# Side-chain swaps in a nanobody against a DUF4154 protein

The surface covered by the nanobody comprised two helical stretches, a short strand and the adjoining loops of a DUF4154 domain-containing protein from Caulobacteraceae. It combined hydrophobic side chains with several arginines and lysines.

Target sequence: MLAGFSPVQAGDGAREIQVATRTLSFLDGGPTGKVVFAIVFDPSKPASVAEKDQVMAALGSGMAASGVTVVGKPVDISALSSAGDAGALYLTRGVNYAAAGAYAKSKKMLSISSDMACVQSGACVMSVAATPKVEIVVNSATAAAIGARFKAAFKMMIREI

Starting nanobody (126 residues): QVQLQESGGGLVAAGGSLRLSCAASGNIFGIRVMGWYRQAPGKERELVASIFRNGGTKYADSVKGRFTISRDNAKNTVYLAMASLKPEDTAVYYCAAAVDVPEKSRPTVRFLEIYWGQGTQVTVSS

Structure prediction before any mutation:
Amino acid sequence: MLAGFSPVQAGDGAREIQVATRTLSFLDGGPTGKVVFAIVFDPSKPASVAEKDQVMAALGSGMAASGVTVVGKPVDISALSSAGDAGALYLTRGVNYAAAGAYAKSKKMLSISSDMACVQSGACVMSVAATPKVEIVVNSATAAAIGARFKAAFKMMIREI
Amino acid sequence: QVQLQESGGGLVAAGGSLRLSCAASGNIFGIRVMGWYRQAPGKERELVASIFRNGGTKYADSVKGRFTISRDNAKNTVYLAMASLKPEDTAVYYCAAAVDVPEKSRPTVRFLEIYWGQGTQVTVSS
């Protein structure tokens, strides 16, 4: 493998899910109260399973941010329909981004990843990193495809592609 | 916990220049980005320019090439140099700061808090 591995990766999961949770308050017409995040993982991919476990641990019984409480639901990539009426998909590293992204688009669901490749490909509406510092990248075309609009205040803190 | 003090607004003829200043005070350690928004009568507030802690900048398309954001770290102050002003630039300009709050009760998340200044009027006469 030609060293495509970045030296400092978003990857402890716990911090990225905190950033992702916080971004919901910037969504126009976004949820209030309890929101389910479908934590999409691929059981055949150890890195994906590890991120899912880290994210679920960080969410605990619920993670509160600005009027929203996020509860995680692990969802096997092979059974995406089990996401049900989740408020968003959180795509762990190594899942099939194209497949999960297509599902999210068909359901008009927000899709988030810690992997910048997801937002760059257009499979995710946004990708987030928390280390070494907070980075948020939004794909404007993907956001438009699901009808997601963000409050003006969010623009200062994101990179749009 | 962050206070933003704007200055430098006023009346200027088209083609003229102004320099806005925004001094940050209070609990400034977590500020990751500062910037300027503007709101014209009858319009939504829009991002004009921002500058990140690492020096990266971002501009609205409508002001690129005419406006420059800069930062004086020693004074915790950002500036918006506005040149070649047009009547369409007439608006209230607001300073904003996005802050990562370092302490939080679990499971509460307080990242990305936004603080706003009071606004300063810029009026460009034709």
């Amino acid at each position: 493998m030609l060293a495509g591995f970045s030296p400092v990766q978003a990857g402890d999961g716990a911090r990225e899910i905190q950033v992702a949770t916080r971004t919901l308050s910037f969504l126009d017409g976004g949820p209030t109260g309890k929101v389910v995040f479908a934590i999409v993982f691929d059981p055949s991919k150890p890195a994906s399973v590890a991120e899912k476990d880290q994210v679920m641990a960080a969410l605990g019984s619920g993670m509160a941010a600005s009027g929203v409480t996020v509860v995680g639901k692990p969802v096997d990539i092979s059974a995406l329909s089990s996401a049900g009426d989740a408020g968003a998909l959180y795509l762990t590293r190594g899942v099939n981004y194209a497949a999960a992204g297509a599902y999210a688009k068909s359901k008009k669901m927000l899709s988030i990843s810690s992997d910048m490749a997801c937002v760059q490909s257009g499979a995710c509406v946004m990708s987030v990193a928390a280390t070494p510092k907070v980075e948020i990248v939004v794909n404007s075309a993907t956001a438009a495809a699901i009808g997601a609009r963000f409050k003006a205040a969010f623009k200062m803190m994101i990179r749009e592609i | 916990q962050v206070q933003l003090q704007e200055s430098g607004g006023g009346l200027v003829a088209a083609g003229g220049s102004l320099r806005l200043s925004c001094a940050a005070s209070g609990n400034i350690f977590g500020i990751r980005v500062m910037g300027w928004y503007r709101q014209a009568p009858g319009k939504e507030r829009e991002l004009v320019a921002s500058i990140f802690r690492n020096g990266g900048t971002k501009y609205a398309d409508s002001v690129k090439g005419r406006f420059t954001i800069s930062r004086d770290n020693a004074k915790n102050t950002v500036y918006l140099a506005m040149a070649s002003l047009k009547p369409e630039d007439t608006a209230v300009y607001y300073c904003a700061a996005a802050v990562d709050v370092p302490e939080k009760s679990r499971p509460t998340v307080r990242f990305l808090e936004i603080y706003w200044g009071q606004g300063t009027q810029v009026t460009v006469s034709s």

All structures and outcomes were computed rather than measured, with each swap judged from a model of the interface. Each candidate was made from, and compared with, the best design up to that point, called the parent sequence. Swaps were always in the binder. Numbering runs sequentially along each chain and follows no antibody scheme.

## 1. Ser50 and Leu112

Serine 50 to tryptophan in CDR2 was paired with leucine 112 to tyrosine in CDR3. The old residues lay against target Met156 and Met157, respectively. Predicted affinity was lower, and the starting sequence was retained. The binder shifted, with Trp50 adding target Lys155 and Tyr112 hydrogen-bonding to the backbone of target Val134, a bond that binder Arg32 lost. Two larger rings may have displaced the binder, which new contacts did not make up for.

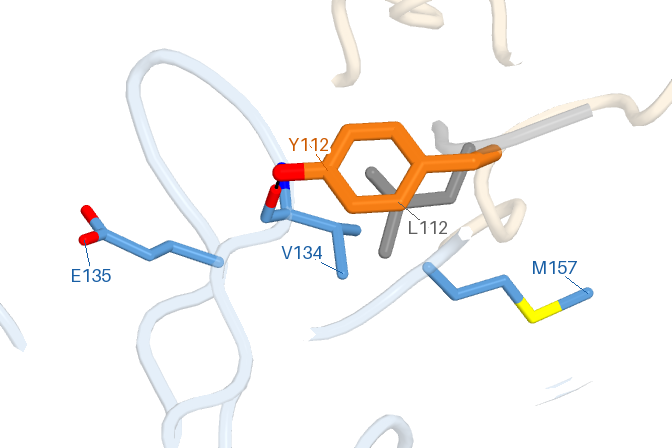
Leucine 112 to tyrosine, with the old side chain gray, the new one orange and target Val134, Glu135 and Met157 blue. These views use one predicted model apiece and draw its polar contacts as dashes; a bond that most other predictions lack is treated as absent in the text.

## 2. Met34

Methionine 34 to tyrosine altered a CDR1 residue that only grazed target Met156. The swap was predicted to be tolerated, without benefit, and was not kept. Tyr34 stayed equally marginal, which probably explained the result, although binder Arg32 gained a hydrogen bond to the backbone of target Met157.

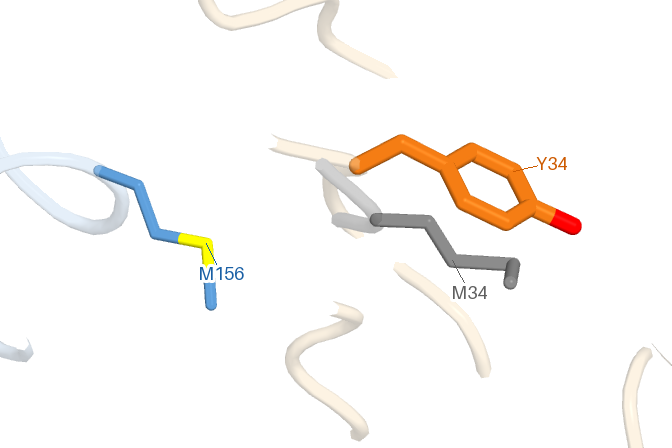
Methionine 34 to tyrosine, with target Met156.

## 3. Ala98 and Asp100

This candidate combined alanine 98 to valine with aspartate 100 to glutamine, both in CDR3. Ala98 scarcely reached target Met156, and Asp100 had no consistent partner. Predicted affinity was much higher, and both swaps entered the parent sequence.

Val98 nestled against target Met156 and Met157. Gln100 lay along target Lys133 and Val134 and hydrogen-bonded to the Val134 backbone. Valine plausibly filled a hydrophobic gap while the longer glutamine reached the target's main chain, but their contributions were not separated.

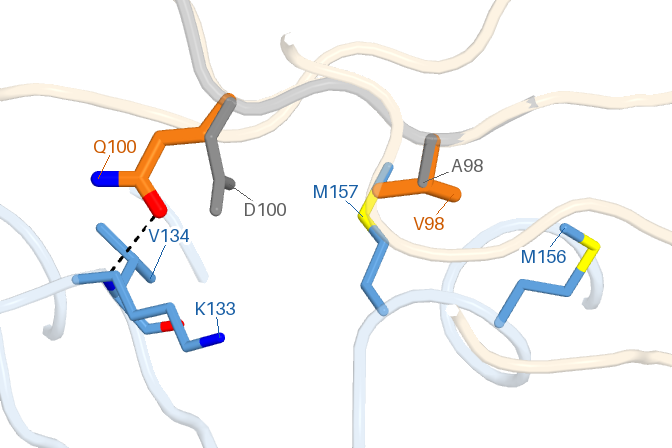
Alanine 98 to valine and aspartate 100 to glutamine, with target Lys133, Val134, Met156 and Met157.

## 4. Gln100 and Leu112

Glutamine 100 to aspartate accompanied leucine 112 to isoleucine. Gln100 had engaged target Lys133 and Val134, and Leu112 had touched target Val134 and Met157. The pair was strongly disfavored by the calculation and was discarded. The binder could no longer be placed reliably. Aspartate may have been too short for the backbone bond, and isoleucine's earlier branch may have fitted poorly.

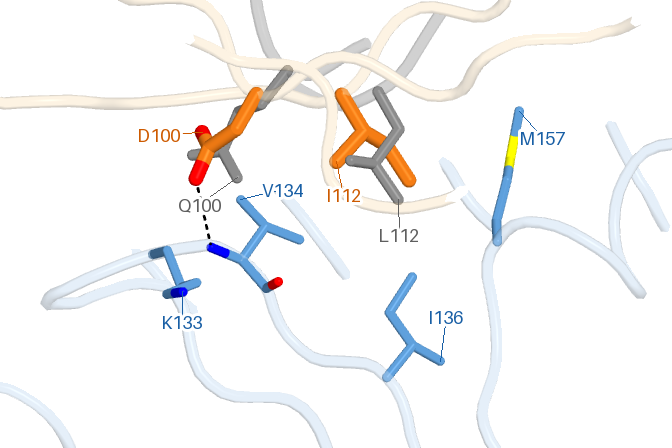
Glutamine 100 to aspartate and leucine 112 to isoleucine, with target Lys133, Val134, Ile136 and Met157.

## 5. Arg110

Arginine 110 to serine shortened a CDR3 residue that only brushed target Val134. The swap was predicted to be advantageous and was carried forward. Ser110 was just as peripheral, so the contacts did not explain the gain. Removing a positive charge near a target surface rich in basic residues was one possible cause.

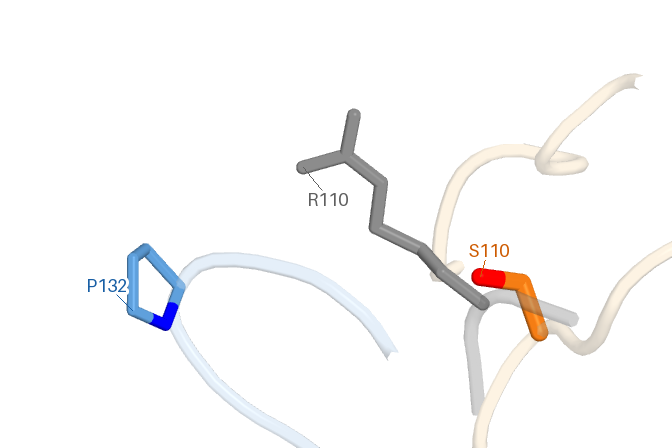
Arginine 110 to serine, with target Pro132.

## 6. Ala96 and Phe111

Alanine 96 to tyrosine and phenylalanine 111 to aspartate were made together in CDR3. Ala96 had abutted target Met156, while Phe111 had sat among target Val19, Arg22, Phe26, Val134 and Ile136. The combination was expected to hurt severely and was dropped. No dependable binding mode emerged. Crowding at position 96, a charge in a largely hydrophobic pocket at 111, or both could have been responsible.

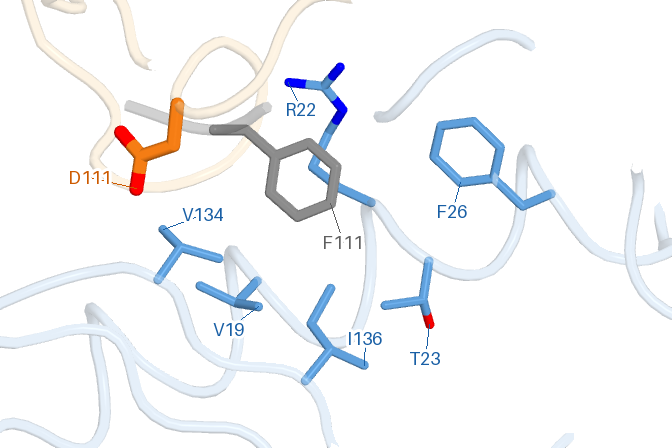
Phenylalanine 111 to aspartate, with target Val19, Arg22, Thr23, Phe26, Val134 and Ile136.

## 7. Met34

Methionine 34 to tyrosine recurred in the updated parent sequence, where Met34 still made only glancing contact with target Met156. Predicted affinity was essentially unchanged, and methionine stayed. The ring again added no real contact, and binder Ser50 lost touch with Met156. Position 34 appeared to contribute little to the interface.

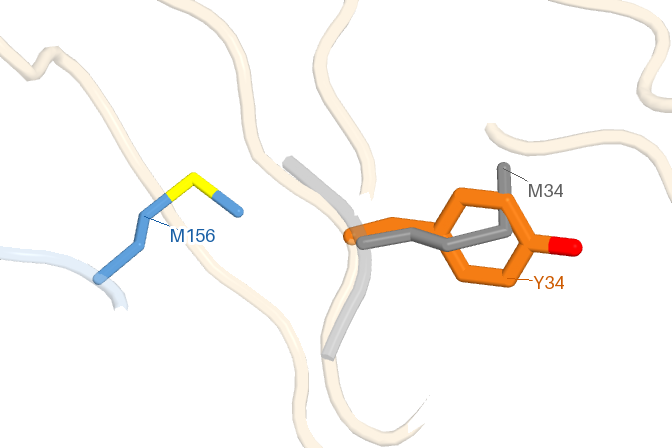
Methionine 34 to tyrosine, shown beside target Met156.

## 8. Arg32 and Phe111

Arginine 32 to lysine in CDR1 was combined with phenylalanine 111 to methionine. Arg32 had formed a salt bridge with target Glu135, hydrogen-bonded to the backbone of target Val134 and leaned on target Lys133 despite their like charges. Phe111 had filled the pocket around target Val19 and Phe26. The candidate was predicted to be highly damaging and was rejected.

The binder moved, leaving Lys32 against target Met157 and Met111 without a stable partner. Framework residues Tyr37 and Leu47 also lost contacts. Although the swaps preserved charge and hydrophobicity, the flat shape of the guanidinium group, the ring or both seemed to matter.

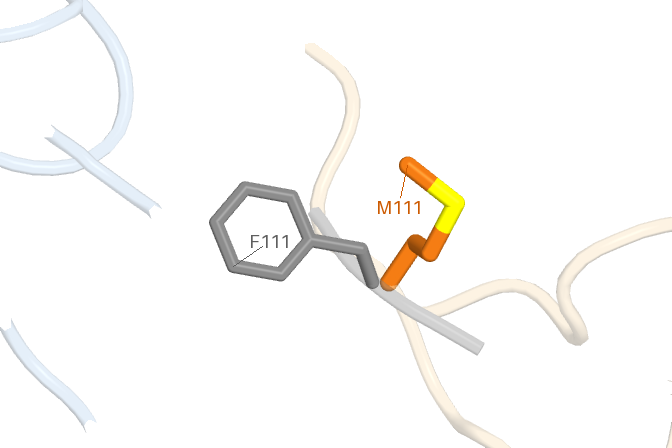
Phenylalanine 111 to methionine, with the old and new side chains overlaid.

## 9. Thr108

Threonine 108 to histidine changed a CDR3 residue at the fringe of target Gln18. The calculation was indifferent to it, and the parent sequence stood. His108 skimmed target Arg15, and binder Glu103 switched its salt bridge from target Arg15 to Arg22. This part of the loop apparently allowed comparable arrangements.

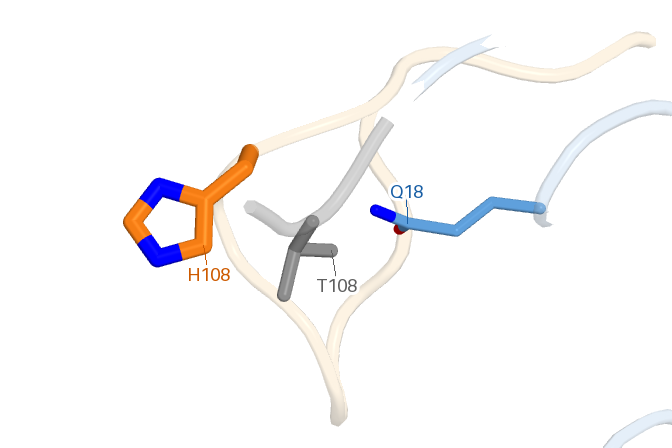
Threonine 108 to histidine, with target Gln18.

## 10. Arg32

Arginine 32 to tryptophan replaced the side chain that spanned target Lys133, Val134 and Glu135. Predicted affinity was much lower, so arginine was retained. The model found no convincing placement for the binder. Tryptophan cannot form the salt bridge, and its rigid bulk probably suited this polar site poorly.

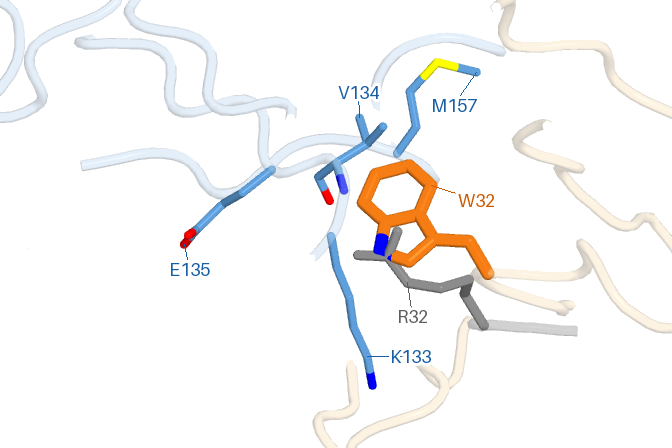
Arginine 32 to tryptophan, with target Lys133, Val134, Glu135 and Met157.

## 11. Leu112

Leucine 112 to tryptophan enlarged a residue resting on target Val134 and Met157. The swap was strongly disfavored by the calculation and was not adopted. Trp112 met target Phe26 and Met157, but the binder shifted. Its Arg32 lost the salt bridge to target Glu135, and its Tyr37 lost a hydrogen bond to the backbone of target Ala153. As in the tyrosine-bearing candidate, a large ring here seemed to fit only at the expense of other contacts.

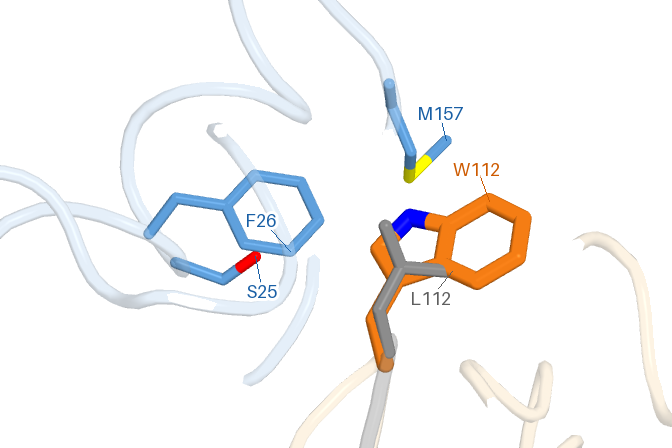
Leucine 112 to tryptophan, with target Ser25, Phe26 and Met157.

## 12. Ala96

Alanine 96 to tyrosine was next made alone, replacing a methyl group that touched target Met156. It was predicted to be very damaging and was set aside. No reliable complex was obtained, probably because the ring had too little room. This swap alone thus sufficed for a large loss, so candidate 6 could not establish the cost of aspartate at position 111.

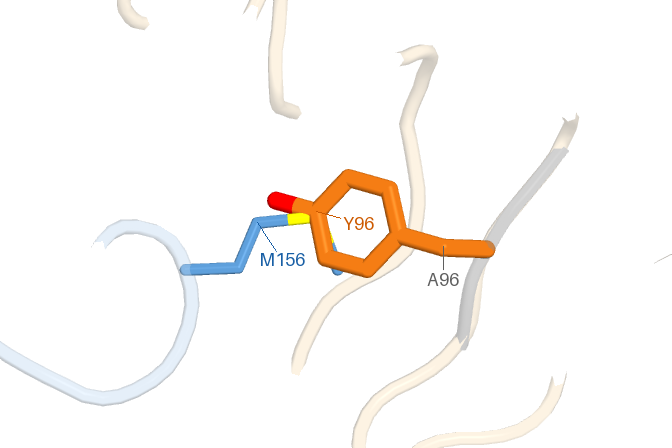
Alanine 96 to tyrosine, with target Met156.

## 13. Glu103

Glutamate 103 to isoleucine removed a CDR3 salt bridge to target Arg15. The swap was expected to help and joined the parent sequence. Ile103 rested against target Arg22, binder Arg106 reached target Gln18, and binder Phe111 gained target Thr23 while releasing Val134. Closer packing along the helix may have outweighed the ion pair, since exposed salt bridges often contribute little and arginine offers a nonpolar stem.

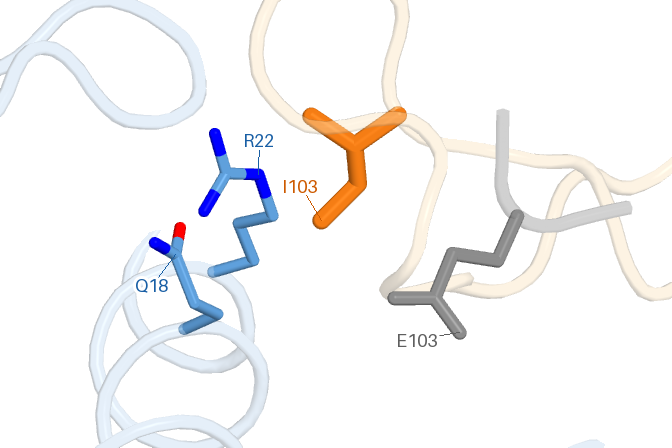
Glutamate 103 to isoleucine, with target Gln18 and Arg22.

## 14. Ser110 and Ile114

Serine 110 to valine came with isoleucine 114 to valine. Ser110 had lightly touched target Val19 and Val134, whereas Ile114 had pressed on target Ala153 and Met157. Predicted affinity was far lower, and neither swap was kept. The binder's position became uncertain. Trimming residue 114 may have loosened its packing, or a branched residue at 110 may have strained CDR3.

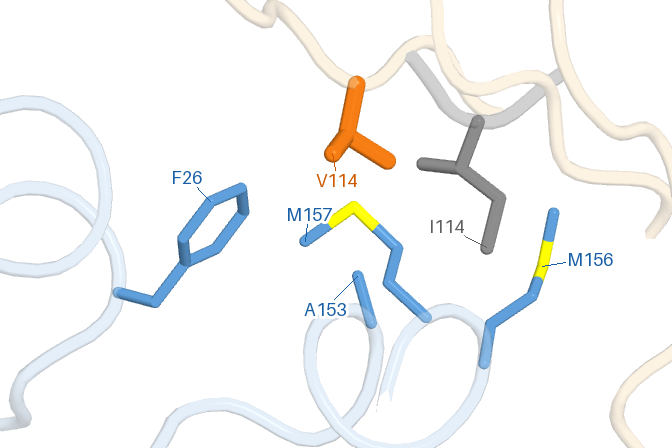
Isoleucine 114 to valine, with target Phe26, Ala153, Met156 and Met157.

## 15. Gln100

Glutamine 100 to phenylalanine replaced the amide that lay along target Lys133 and bonded to the Val134 backbone. The swap was expected to hurt greatly, and glutamine remained. No trustworthy arrangement of the chains resulted. The phenyl ring's bulk and lack of hydrogen-bonding groups were likely causes.

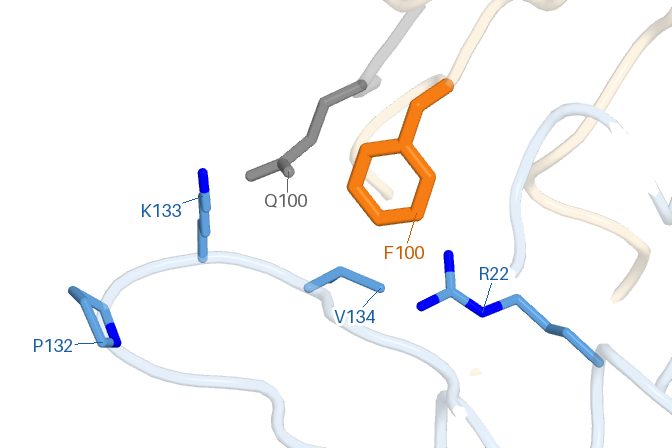
Glutamine 100 to phenylalanine, with target Arg22, Pro132, Lys133 and Val134.

## 16. Ala96 and Gln100

Alanine 96 to isoleucine and glutamine 100 to serine altered one contact with target Met156 and another with target Lys133 and Val134. The pair was heavily disfavored by the calculation and was discarded. The complex could not be modelled with confidence. Excess bulk at 96 and insufficient reach at 100 both agreed with earlier candidates, but neither was isolated.

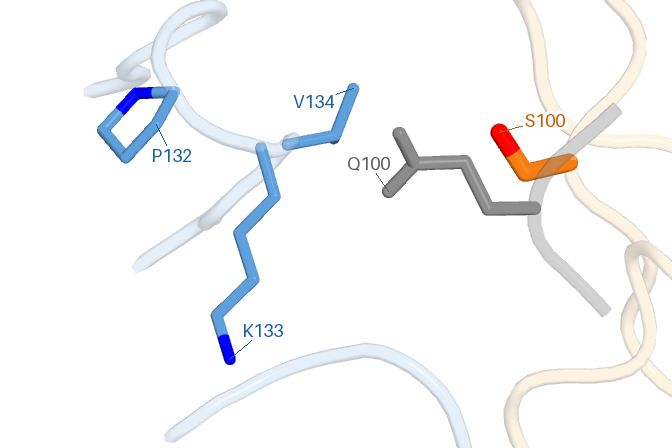
Glutamine 100 to serine, with target Pro132, Lys133 and Val134.

## 17. Gln100

Glutamine 100 to glutamate put a charge on the residue facing target Lys133 and Val134. It was predicted to be tolerated but brought no gain, and the parent sequence was unchanged. Glu100 kept the same contacts, including a hydrogen bond to the Val134 backbone. Length and hydrogen bonding therefore seemed more important here than charge.

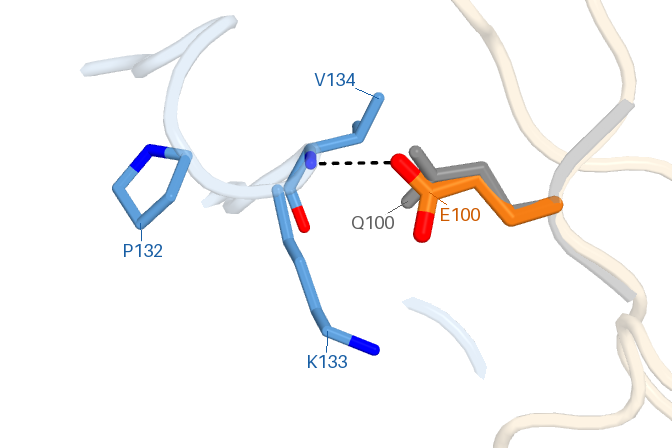
Glutamine 100 to glutamate, with target Pro132, Lys133 and Val134.

## 18. Arg106

Arginine 106 to leucine changed a CDR3 residue lying against target Gln18. Predicted affinity was about the same, and the swap was not retained. Leu106 hardly reached Gln18, but binder Ser105 hydrogen-bonded to it, and binder Pro107 settled on target Ala14 and Arg15. These gains may have offset the loss.

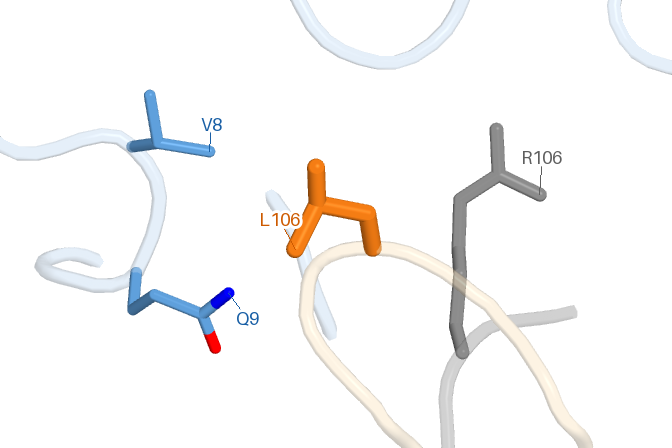
Arginine 106 to leucine, with target Val8 and Gln9.

## The resulting design

Candidate 13 was the best overall, with much higher predicted affinity than the start and a confidently modelled interface. It carried alanine 98 to valine, aspartate 100 to glutamine, glutamate 103 to isoleucine and arginine 110 to serine, all in CDR3.

Final sequence: QVQLQESGGGLVAAGGSLRLSCAASGNIFGIRVMGWYRQAPGKERELVASIFRNGGTKYADSVKGRFTISRDNAKNTVYLAMASLKPEDTAVYYCAAVVQVPIKSRPTVSFLEIYWGQGTQVTVSS

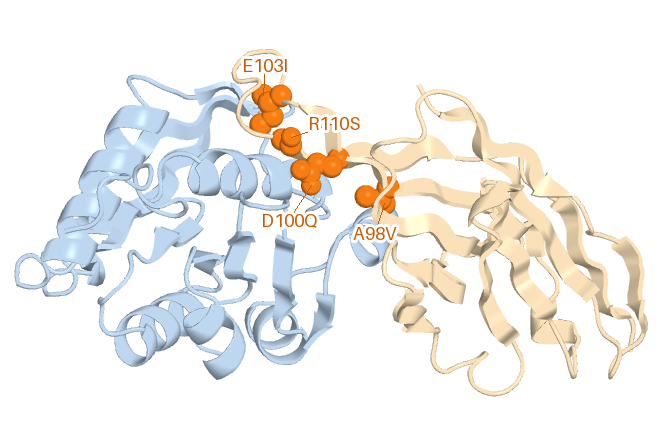
The whole final complex, with the target pale blue, the binder pale orange and side chains that differ from the start as orange spheres.

## What the predictions favored

The predictions favored a snug hydrophobic fit around target Met156 and Met157, with a small alanine at binder position 96 and aliphatic side chains at 98 (valine), 112 (leucine) and 114 (isoleucine). Binder Val33, Tyr37, Leu47 and Lys58 completed this patch but were never varied. At target Lys133 to Glu135, long polar side chains were preferred: arginine at binder position 32, and glutamine or glutamate at 100, each bonding to the Val134 backbone.

Along the helix bearing target Val19 and Arg22, the best model used binder Phe111 as an aromatic anchor, although that residue was only changed alongside others. Isoleucine was favored over glutamate at 103, and serine over arginine at 110. Binder positions 34, 106 and 108 accepted the swaps tried.

The calculations argued against large aromatic residues at binder positions 32, 96, 100 and 112. Paired swaps suggested, less firmly, avoiding shorter side chains at 100 and 114 and keeping the ring at 111.